The target is the phage tail assembly chaperone protein (TAC) from Eubacteriales.

Target sequence: MNKTFQWNGEKFYFSALEAETTRKFIPEATKTAKALEDYEKDVVGVGNLLSADDIIAECKIIDAFLDTILGEGAVEKMFKGYDLGERVAATQKLTHLNNAQVKEYGETASKGLFA

Starting nanobody, numbered sequentially along the chain: ELQLVESGGGLVQAGGSLTVSCAASGFTFRYGIIGWSRQAPGKERELVAAILLMGILLYADTVKGRFTISRDNAKNTLYLQMNSLKPEDTAMYYCAKRVTDGNELYDYWGQGTQVTVSG

A model of the two together, with the target as the first chain:
Amino acid sequence: MNKTFQWNGEKFYFSALEAETTRKFIPEATKTAKALEDYEKDVVGVGNLLSADDIIAECKIIDAFLDTILGEGAVEKMFKGYDLGERVAATQKLTHLNNAQVKEYGETASKGLFA
Amino acid sequence: ELQLVESGGGLVQAGGSLTVSCAASGFTFRYGIIGWSRQAPGKERELVAAILLMGILLYADTVKGRFTISRDNAKNTLYLQMNSLKPEDTAMYYCAKRVTDGNELYDYWGQGTQVTVSG
Repeated sequence: MNKTFQWNGEKFYFSALEAETTRKFIPEATKTAKALEDYEKDVVGVGNLLSADDIIAECKIIDAFLDTILGEGAVEKMFKGYDLGERVAATQKLTHLNNAQVKEYGETASKGLFA
Repeated sequence: ELQLVESGGGLVQAGGSLTVSCAASGFTFRYGIIGWSRQAPGKERELVAAILLMGILLYADTVKGRFTISRDNAKNTLYLQMNSLKPEDTAMYYCAKRVTDGNELYDYWGQGTQVTVSG
């Protein structure tokens, strides 16, 4: 089982089946989704394009998720500037790793979701 | 408050296709964790498909390759396109969104739309 998340040459321990990871991943992903939704509703306005300040704000919301899951200071090692697309891609890679680890153990990532 | 309203259910022949929709109010769904579950009579409710954080798609093994989940953020609507339908797909289909009020994690559910596959 691969327990290493990598980004830009930086390596981080990640194990989807440890109790601490299980306790954090879904709740923190949900909080992150809510924070992004609220920001776009309340600040950007529905249907509007993101300004530079909006990109920075959304990067910071995602950065809080990544530091919580991968450890404080992870974001400083992973990213150099505020590139929202890079944060989205890194989060997608982490989510894929979580799902792959759960599947390799003989579970599915969907078990218990919306049940 | 969040509202989820499903529509598009009905009777369809085995091998046929059907698309169900879920209209949500009040938010952009670009990042939301949302999905479809189903419950057949006498069975437990089960996940069908979900859109996870950052748009990662997740499908139950029983529907992979036949069903497609998608989201139209401009219309604030979630879709489930169901192809190659089988009698065992007969169920009440529910739209759901995972939410938090800061401390508690819970799901909002719609009322459901019935899909019946004959044949």

The structures and binding effects described here, however plausible, are computed predictions rather than measurements.

## Candidate 1: G35K

Assessed for binding to the target, the G35K variant is predicted to bind far less strongly than the starting design. Binder G35, in CDR1, only grazes target F114, and with lysine there the complex cannot be modelled reliably. A long, charged side chain may crowd the space that F114 occupies. G35 is retained.

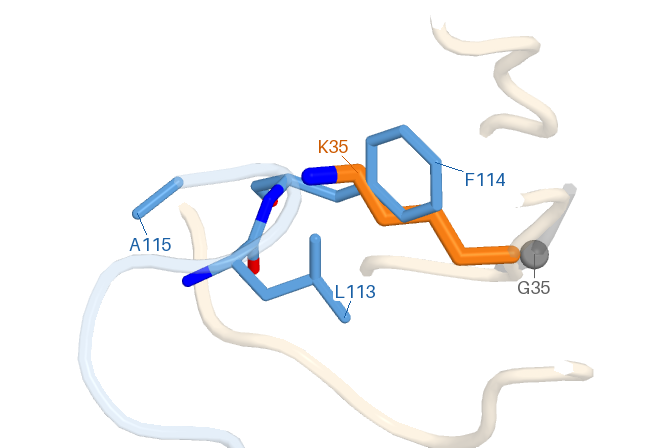
G35K laid onto the earlier design's pose, with the old side chain gray, the new one orange and target L113, F114 and A115 blue. Only one of the repeated predictions is pictured each time, with dashes for its possible hydrogen bonds; the description keeps to bonds found in a majority of the models.

## Candidate 2: G32A

Under G32A, the predicted affinity rises above that of the starting design. The CDR1 glycine forms a backbone hydrogen bond to target E37, whereas alanine makes only marginal contact there. Nearby, binder T28 gains a hydrogen bond to the E37 backbone and binder Y31 settles against target E58, while binder I33 leaves target A29. The benefit may therefore be indirect, with the less flexible alanine favoring a different loop arrangement. G32A is carried forward.

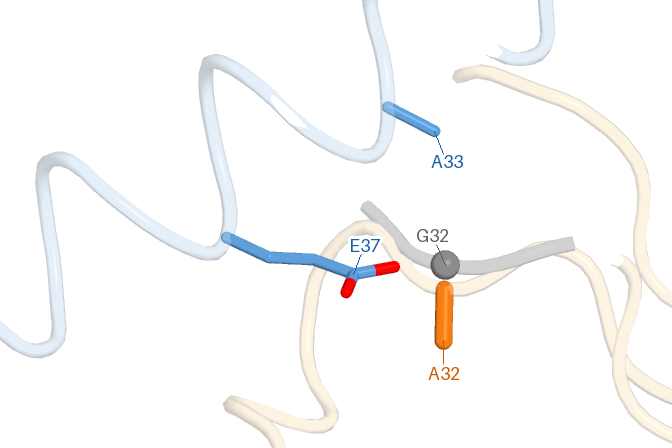
G32A beside target A33 and E37.

## Candidate 3: M54F

The M54F variant gains predicted affinity over the best design so far. In CDR2, methionine lies against target I62, V88 and T91 and makes a backbone hydrogen bond to target Q92. Phenylalanine preserves these interactions and adds packing against target L36 and Q92, suggesting that the ring fills this largely hydrophobic site between helices more completely.

CDR1 also adjusts. Binder Y31 meets target A33 and switches its hydrogen bond from target E58 to E40, binder I33 regains target A29, and binder T28 loses contacts with target E37 and E40. M54F is carried forward.

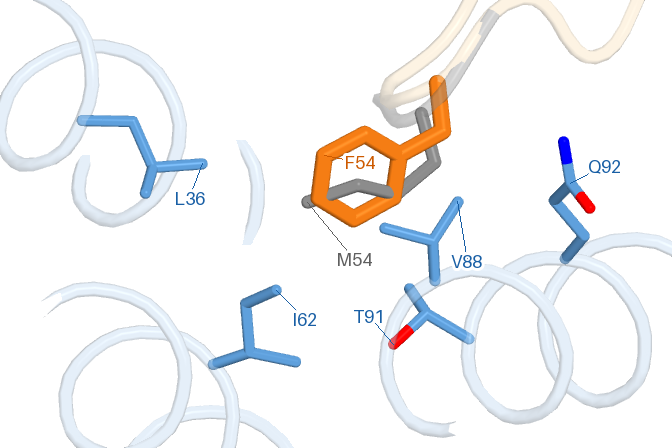
M54F among target L36, I62, V88, T91 and Q92.

## Candidate 4: R98D

R98D is expected to leave the binder less able to bind than the best design so far. The CDR3 arginine spans target T30, L113 and F114. Aspartate stays against T30 and hydrogen bonds to it, but no longer reaches L113 or F114, and binder S37 also loses its packing with F114. The new polar bond apparently cannot replace a long side chain lying along the target's C-terminal loop. R98 is retained.

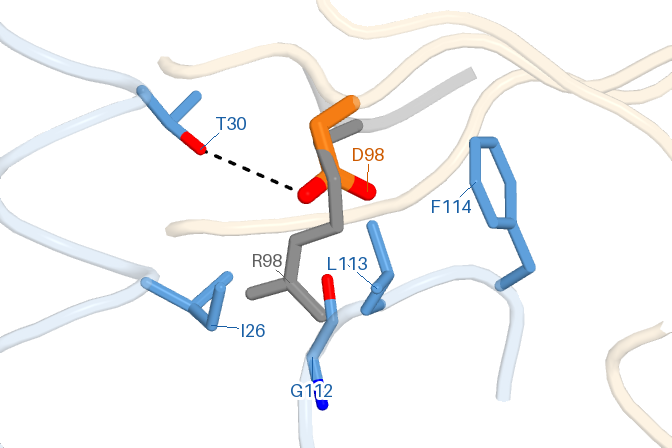
R98D with target T30, L113 and F114.

## Candidate 5: I56V and D107V

With I56V and D107V swapped in, the nanobody ends up a stronger predicted binder than the best design so far. In CDR2, V56 touches target Q92, T95 and H96, as isoleucine does. In CDR3, V107 keeps the contact with target F114 but offers the ring a nonpolar neighbor in place of a charge. Binder L52 gains contact with target L113, while binder S37 loses its packing and hydrogen bond with F114. A more hydrophobic setting for F114 could help, but neither substitution is tested alone. Both are carried forward.

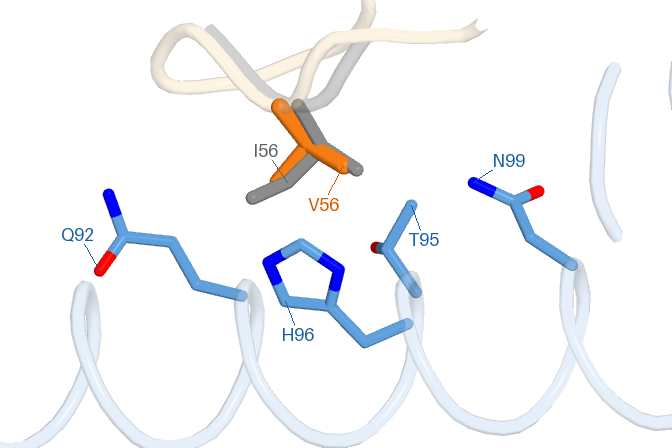
I56V beside target Q92, T95, H96 and N99.

## Candidate 6: R98K

When its binding is modelled, the R98K variant holds the target about as strongly as the best design so far. Arginine here contacts target I26, L113 and F114. Lysine gives up I26, keeps the others and adds a hydrogen bond to the L113 backbone. Together with R98D, this suggests that length, positive charge or both matter more than the particular end group. R98 stays.

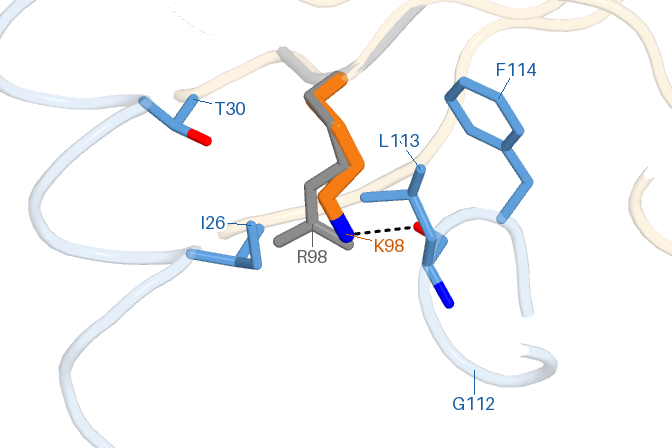
R98K with target I26, L113 and F114.

## Candidate 7: L53Y

Under L53Y, the computed affinity falls far below that of the best design so far. The CDR2 leucine rests on a helical patch formed by target A29, T32 and A33, of which tyrosine keeps only A29. In CDR1, binder T28 moves from target E37 to E40 and K41, and binder Y31 leaves target A33 and hydrogen bonds to target E58. The bulky phenol probably fits poorly against these small residues and disturbs the neighboring loop. L53 is retained.

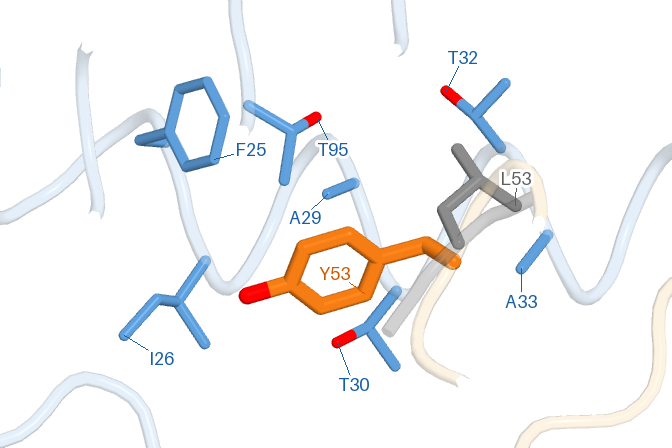
L53Y facing target A29, T32 and A33.

## Candidate 8: L53E

The L53E variant suffers a large loss of predicted affinity relative to the best design so far. Glutamate likewise keeps target A29 while losing T32 and A33, and the binder shifts on the target. Binder T28 again leaves target E37, and binder Y31 trades target A33 for E58. A new contact between binder R30 and target L50 does not compensate. Burying a charge here is probably costly, and both replacements point to a need for leucine's aliphatic shape. L53 stays.

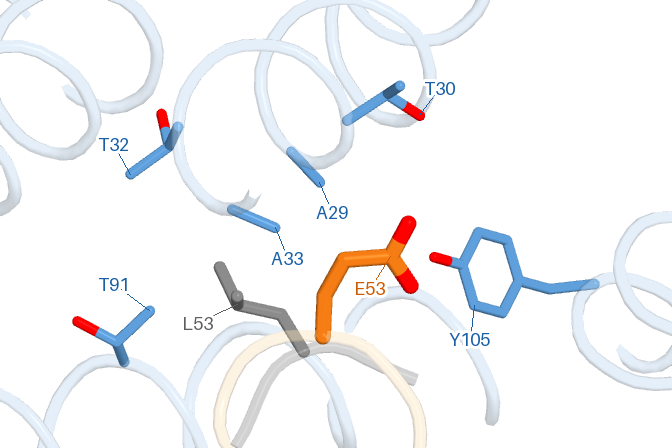
L53E near target A29, T32, A33 and T91.

## Candidate 9: R30W and L57T

R30W with L57T is predicted to leave the binder far less able to bind than the best design so far. In CDR1, R30 forms a salt bridge with target E40, whereas tryptophan finds no stable partner. In CDR2, position 57 only brushes target N99, with either side chain. Binder T28 also loses its hydrogen bond to target E37, and binder R98 and T100 part from target I26 and T30, respectively. The missing salt bridge is a plausible cause, although its effect cannot be separated from that of L57T. Neither substitution is kept.

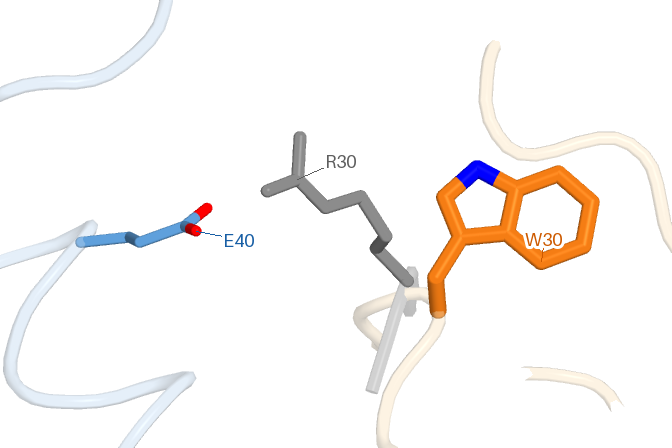
R30W beside target E40.

## Candidate 10: A96F

With A96F swapped in, the nanobody is expected to bind much like the best design so far. Alanine and phenylalanine both contact target F114 from this CDR3 position. Around that ring, binder S37 gains contact while binder A50 and R98 lose it, and R98 forms a hydrogen bond to the backbone of target A115. The larger side chain seems to redistribute packing without improving it. A96 is retained.

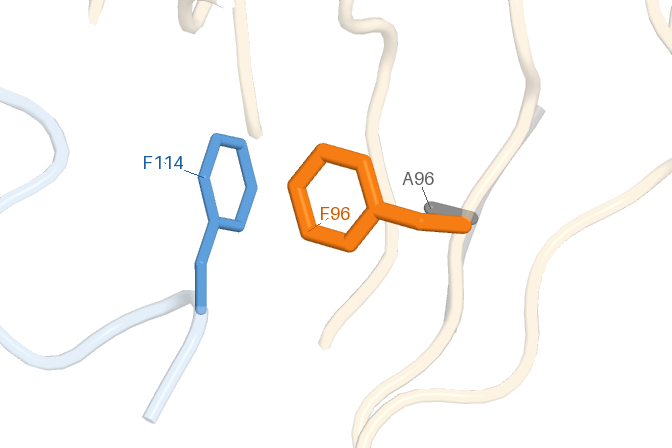
A96F next to target F114.

## Candidate 11: I33F

Assessed against the target, the I33F variant is predicted to bind less strongly than the best design so far. The CDR1 isoleucine contacts target A29. Phenylalanine instead reaches target I26 and L113, and binder W109 picks up target A115. These additions apparently do not make up for the fit of isoleucine against the helix. I33 is retained.

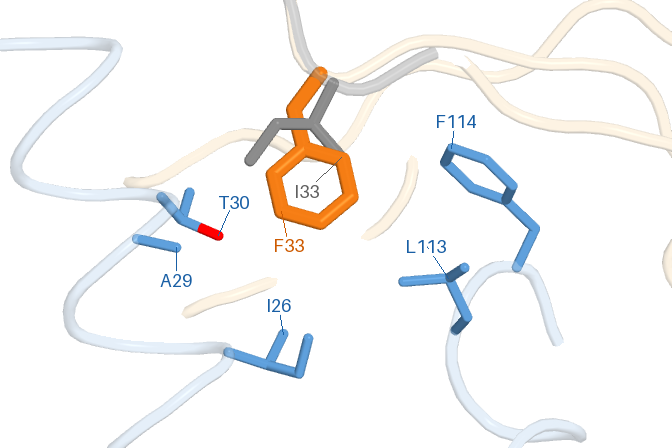
I33F among target I26, A29, L113 and F114.

## Candidate 12: Y31M and T100Y

Under Y31M and T100Y, the predicted affinity scarcely moves from that of the best design so far. In CDR1, Y31 lies against target A33, L36 and E40 and hydrogen bonds to E40, while methionine retains only L36. In CDR3, tyrosine at position 100 keeps threonine's contact with target K34 and exchanges target T30 for K31. The substitutions may each be neutral or may offset one another. Neither is carried forward.

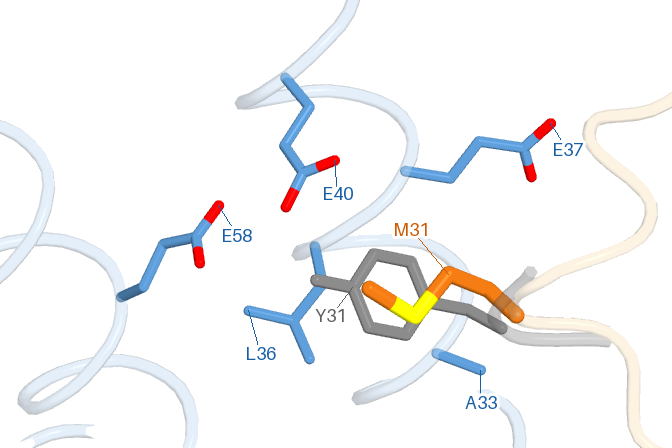
Y31M with target A33, L36, E40 and E58.

## Candidate 13: V56L

The V56L variant loses predicted affinity against the best design so far. Leucine maintains this CDR2 position's contacts with target Q92 and T95 but loses H96. Valine and isoleucine both branch at the beta carbon and both reach H96, so branching close to the backbone may suit this helical surface. V56 stays.

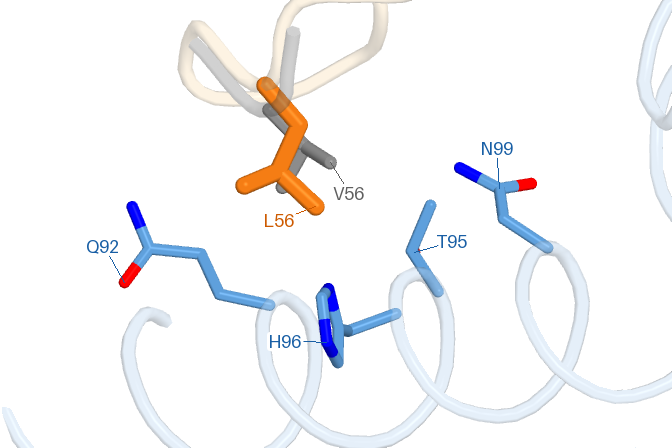
V56L beside target Q92, T95, H96 and N99.

## Candidate 14: T28D

T28D is expected to leave the binder far less able to bind than the best design so far. The CDR1 threonine rests against target E37 and makes a backbone hydrogen bond with it. The aspartate variant has no dependable placement on the target, so its contacts cannot be read. Repulsion from the acidic target residues E37 and E40 is one possible explanation. T28 is retained.

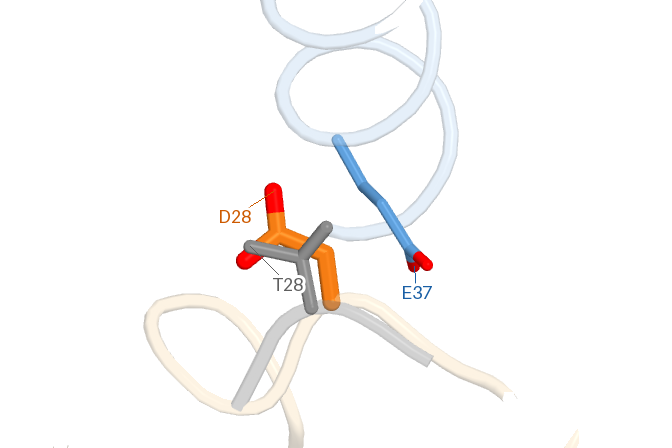
T28D laid onto the earlier design's pose, beside target E37.

## Candidate 15: T28V and Y31I

With T28V and Y31I swapped in, the nanobody ends up a far weaker predicted binder than the best design so far. The original CDR1 pair engages target A33, L36, E37 and E40 through packing and hydrogen bonds, whereas the variant's binding geometry is uncertain. Both substitutions remove a hydroxyl group near the target's glutamates. Since Y31M is tolerated alongside T100Y, loss of the tyrosine hydroxyl seems insufficient as an explanation, and the cause remains unresolved. Neither substitution is kept.

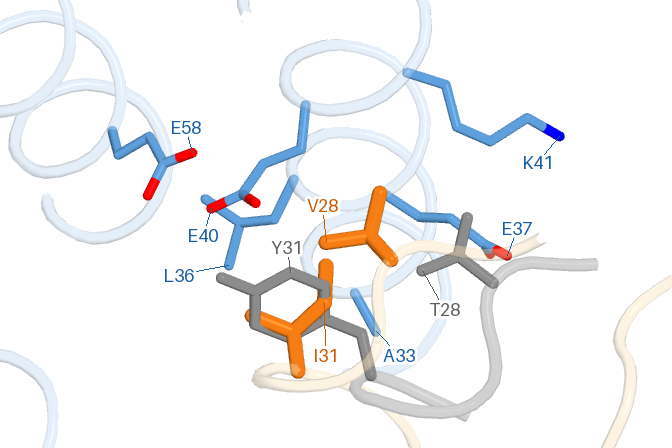
Y31I and T28V with target A33, L36, E37 and E40.

## Candidate 16: I33V and L58Q

When binding is computed for I33V with L58Q, the variant binds less strongly than the best design so far. In CDR1, the shorter valine loses target A29 and only skims target L113 and F114. In CDR2, leucine sits against target N99, A109 and S110, whereas glutamine makes faint contact with target N99 and L113. Packing thins at both sites, so either substitution could be responsible. I33 and L58 are retained.

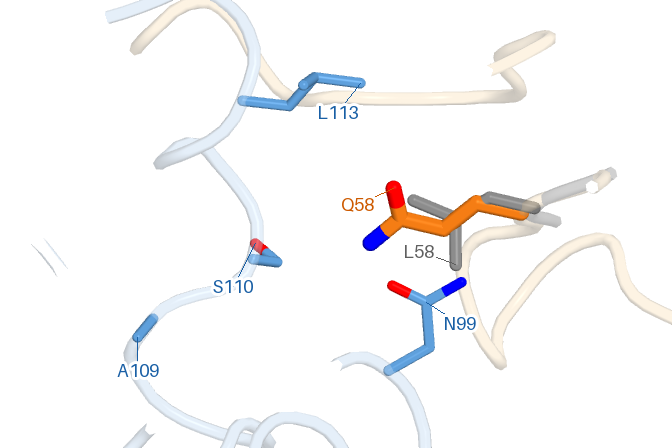
L58Q near target N99, A109, S110 and L113.

## Candidate 17: I33A

Under I33A, the predicted affinity drops far below that of the best design so far. Alanine loses target A29, makes only slight contact with target F114, and the binder changes position. As with the L53 substitutions, binder T28 moves from target E37 to E40, and binder Y31 from target A33 to E58. Isoleucine's bulk may thus help hold CDR1 in register along the helix. I33 stays.

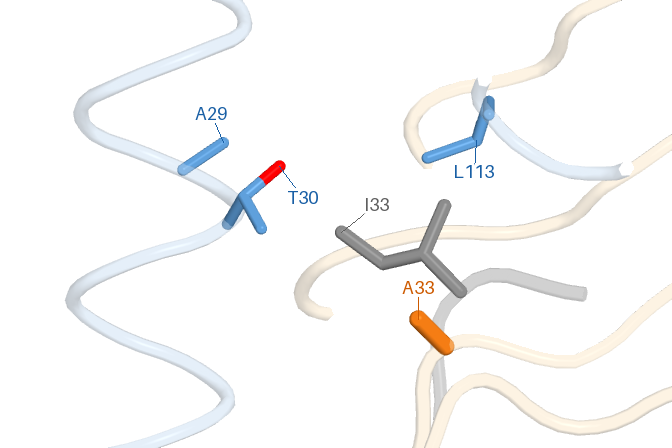
I33A with target A29, T30 and L113.

## The final design and what the target favors

The best design in the series is candidate 5, which carries G32A, M54F, I56V and D107V. It is predicted to bind far better than the starting design, and its interface is modelled with confidence.

Final sequence: ELQLVESGGGLVQAGGSLTVSCAASGFTFRYAIIGWSRQAPGKERELVAAILLFGVLLYADTVKGRFTISRDNAKNTLYLQMNSLKPEDTAMYYCAKRVTDGNELYVYWGQGTQVTVSG

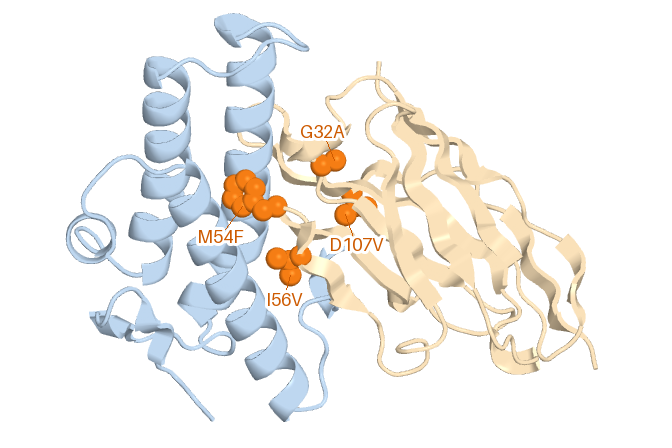
The final complex, with the target pale blue, the binder pale orange and the side chains that differ from the start as orange spheres.

Along the target helix bearing A29 to E40, the predictions favor closely fitted aliphatic side chains at binder I33 and L53, with alanine rather than glycine at position 32. At the acidic end of this stretch they favor polar partners: binder T28 for target E37, and binder R30 and Y31 for target E40. The evidence for R30 and Y31 comes only from paired substitutions.

In CDR2, the predictions favor an aromatic ring at position 54 for the site lined by target L36, I62, V88 and T91, and a beta-branched residue at 56 against target Q92, T95 and H96. Binder L58 extends the packing to target A109 and S110. Target F114 sits among the nonpolar binder residues L47, A50, A96, V107 and W109, with a long basic side chain, arginine or lysine, preferred at binder position 98.

The predictions argue against acidic residues at binder positions 28, 53 and 98, lysine at 35, leucine at 56, aromatic rings at 33 or 53, and cutting position 33 back to alanine. Among the single substitutions, a new aromatic ring improves predicted binding only at position 54, where it extends the packing while preserving that residue's existing contacts.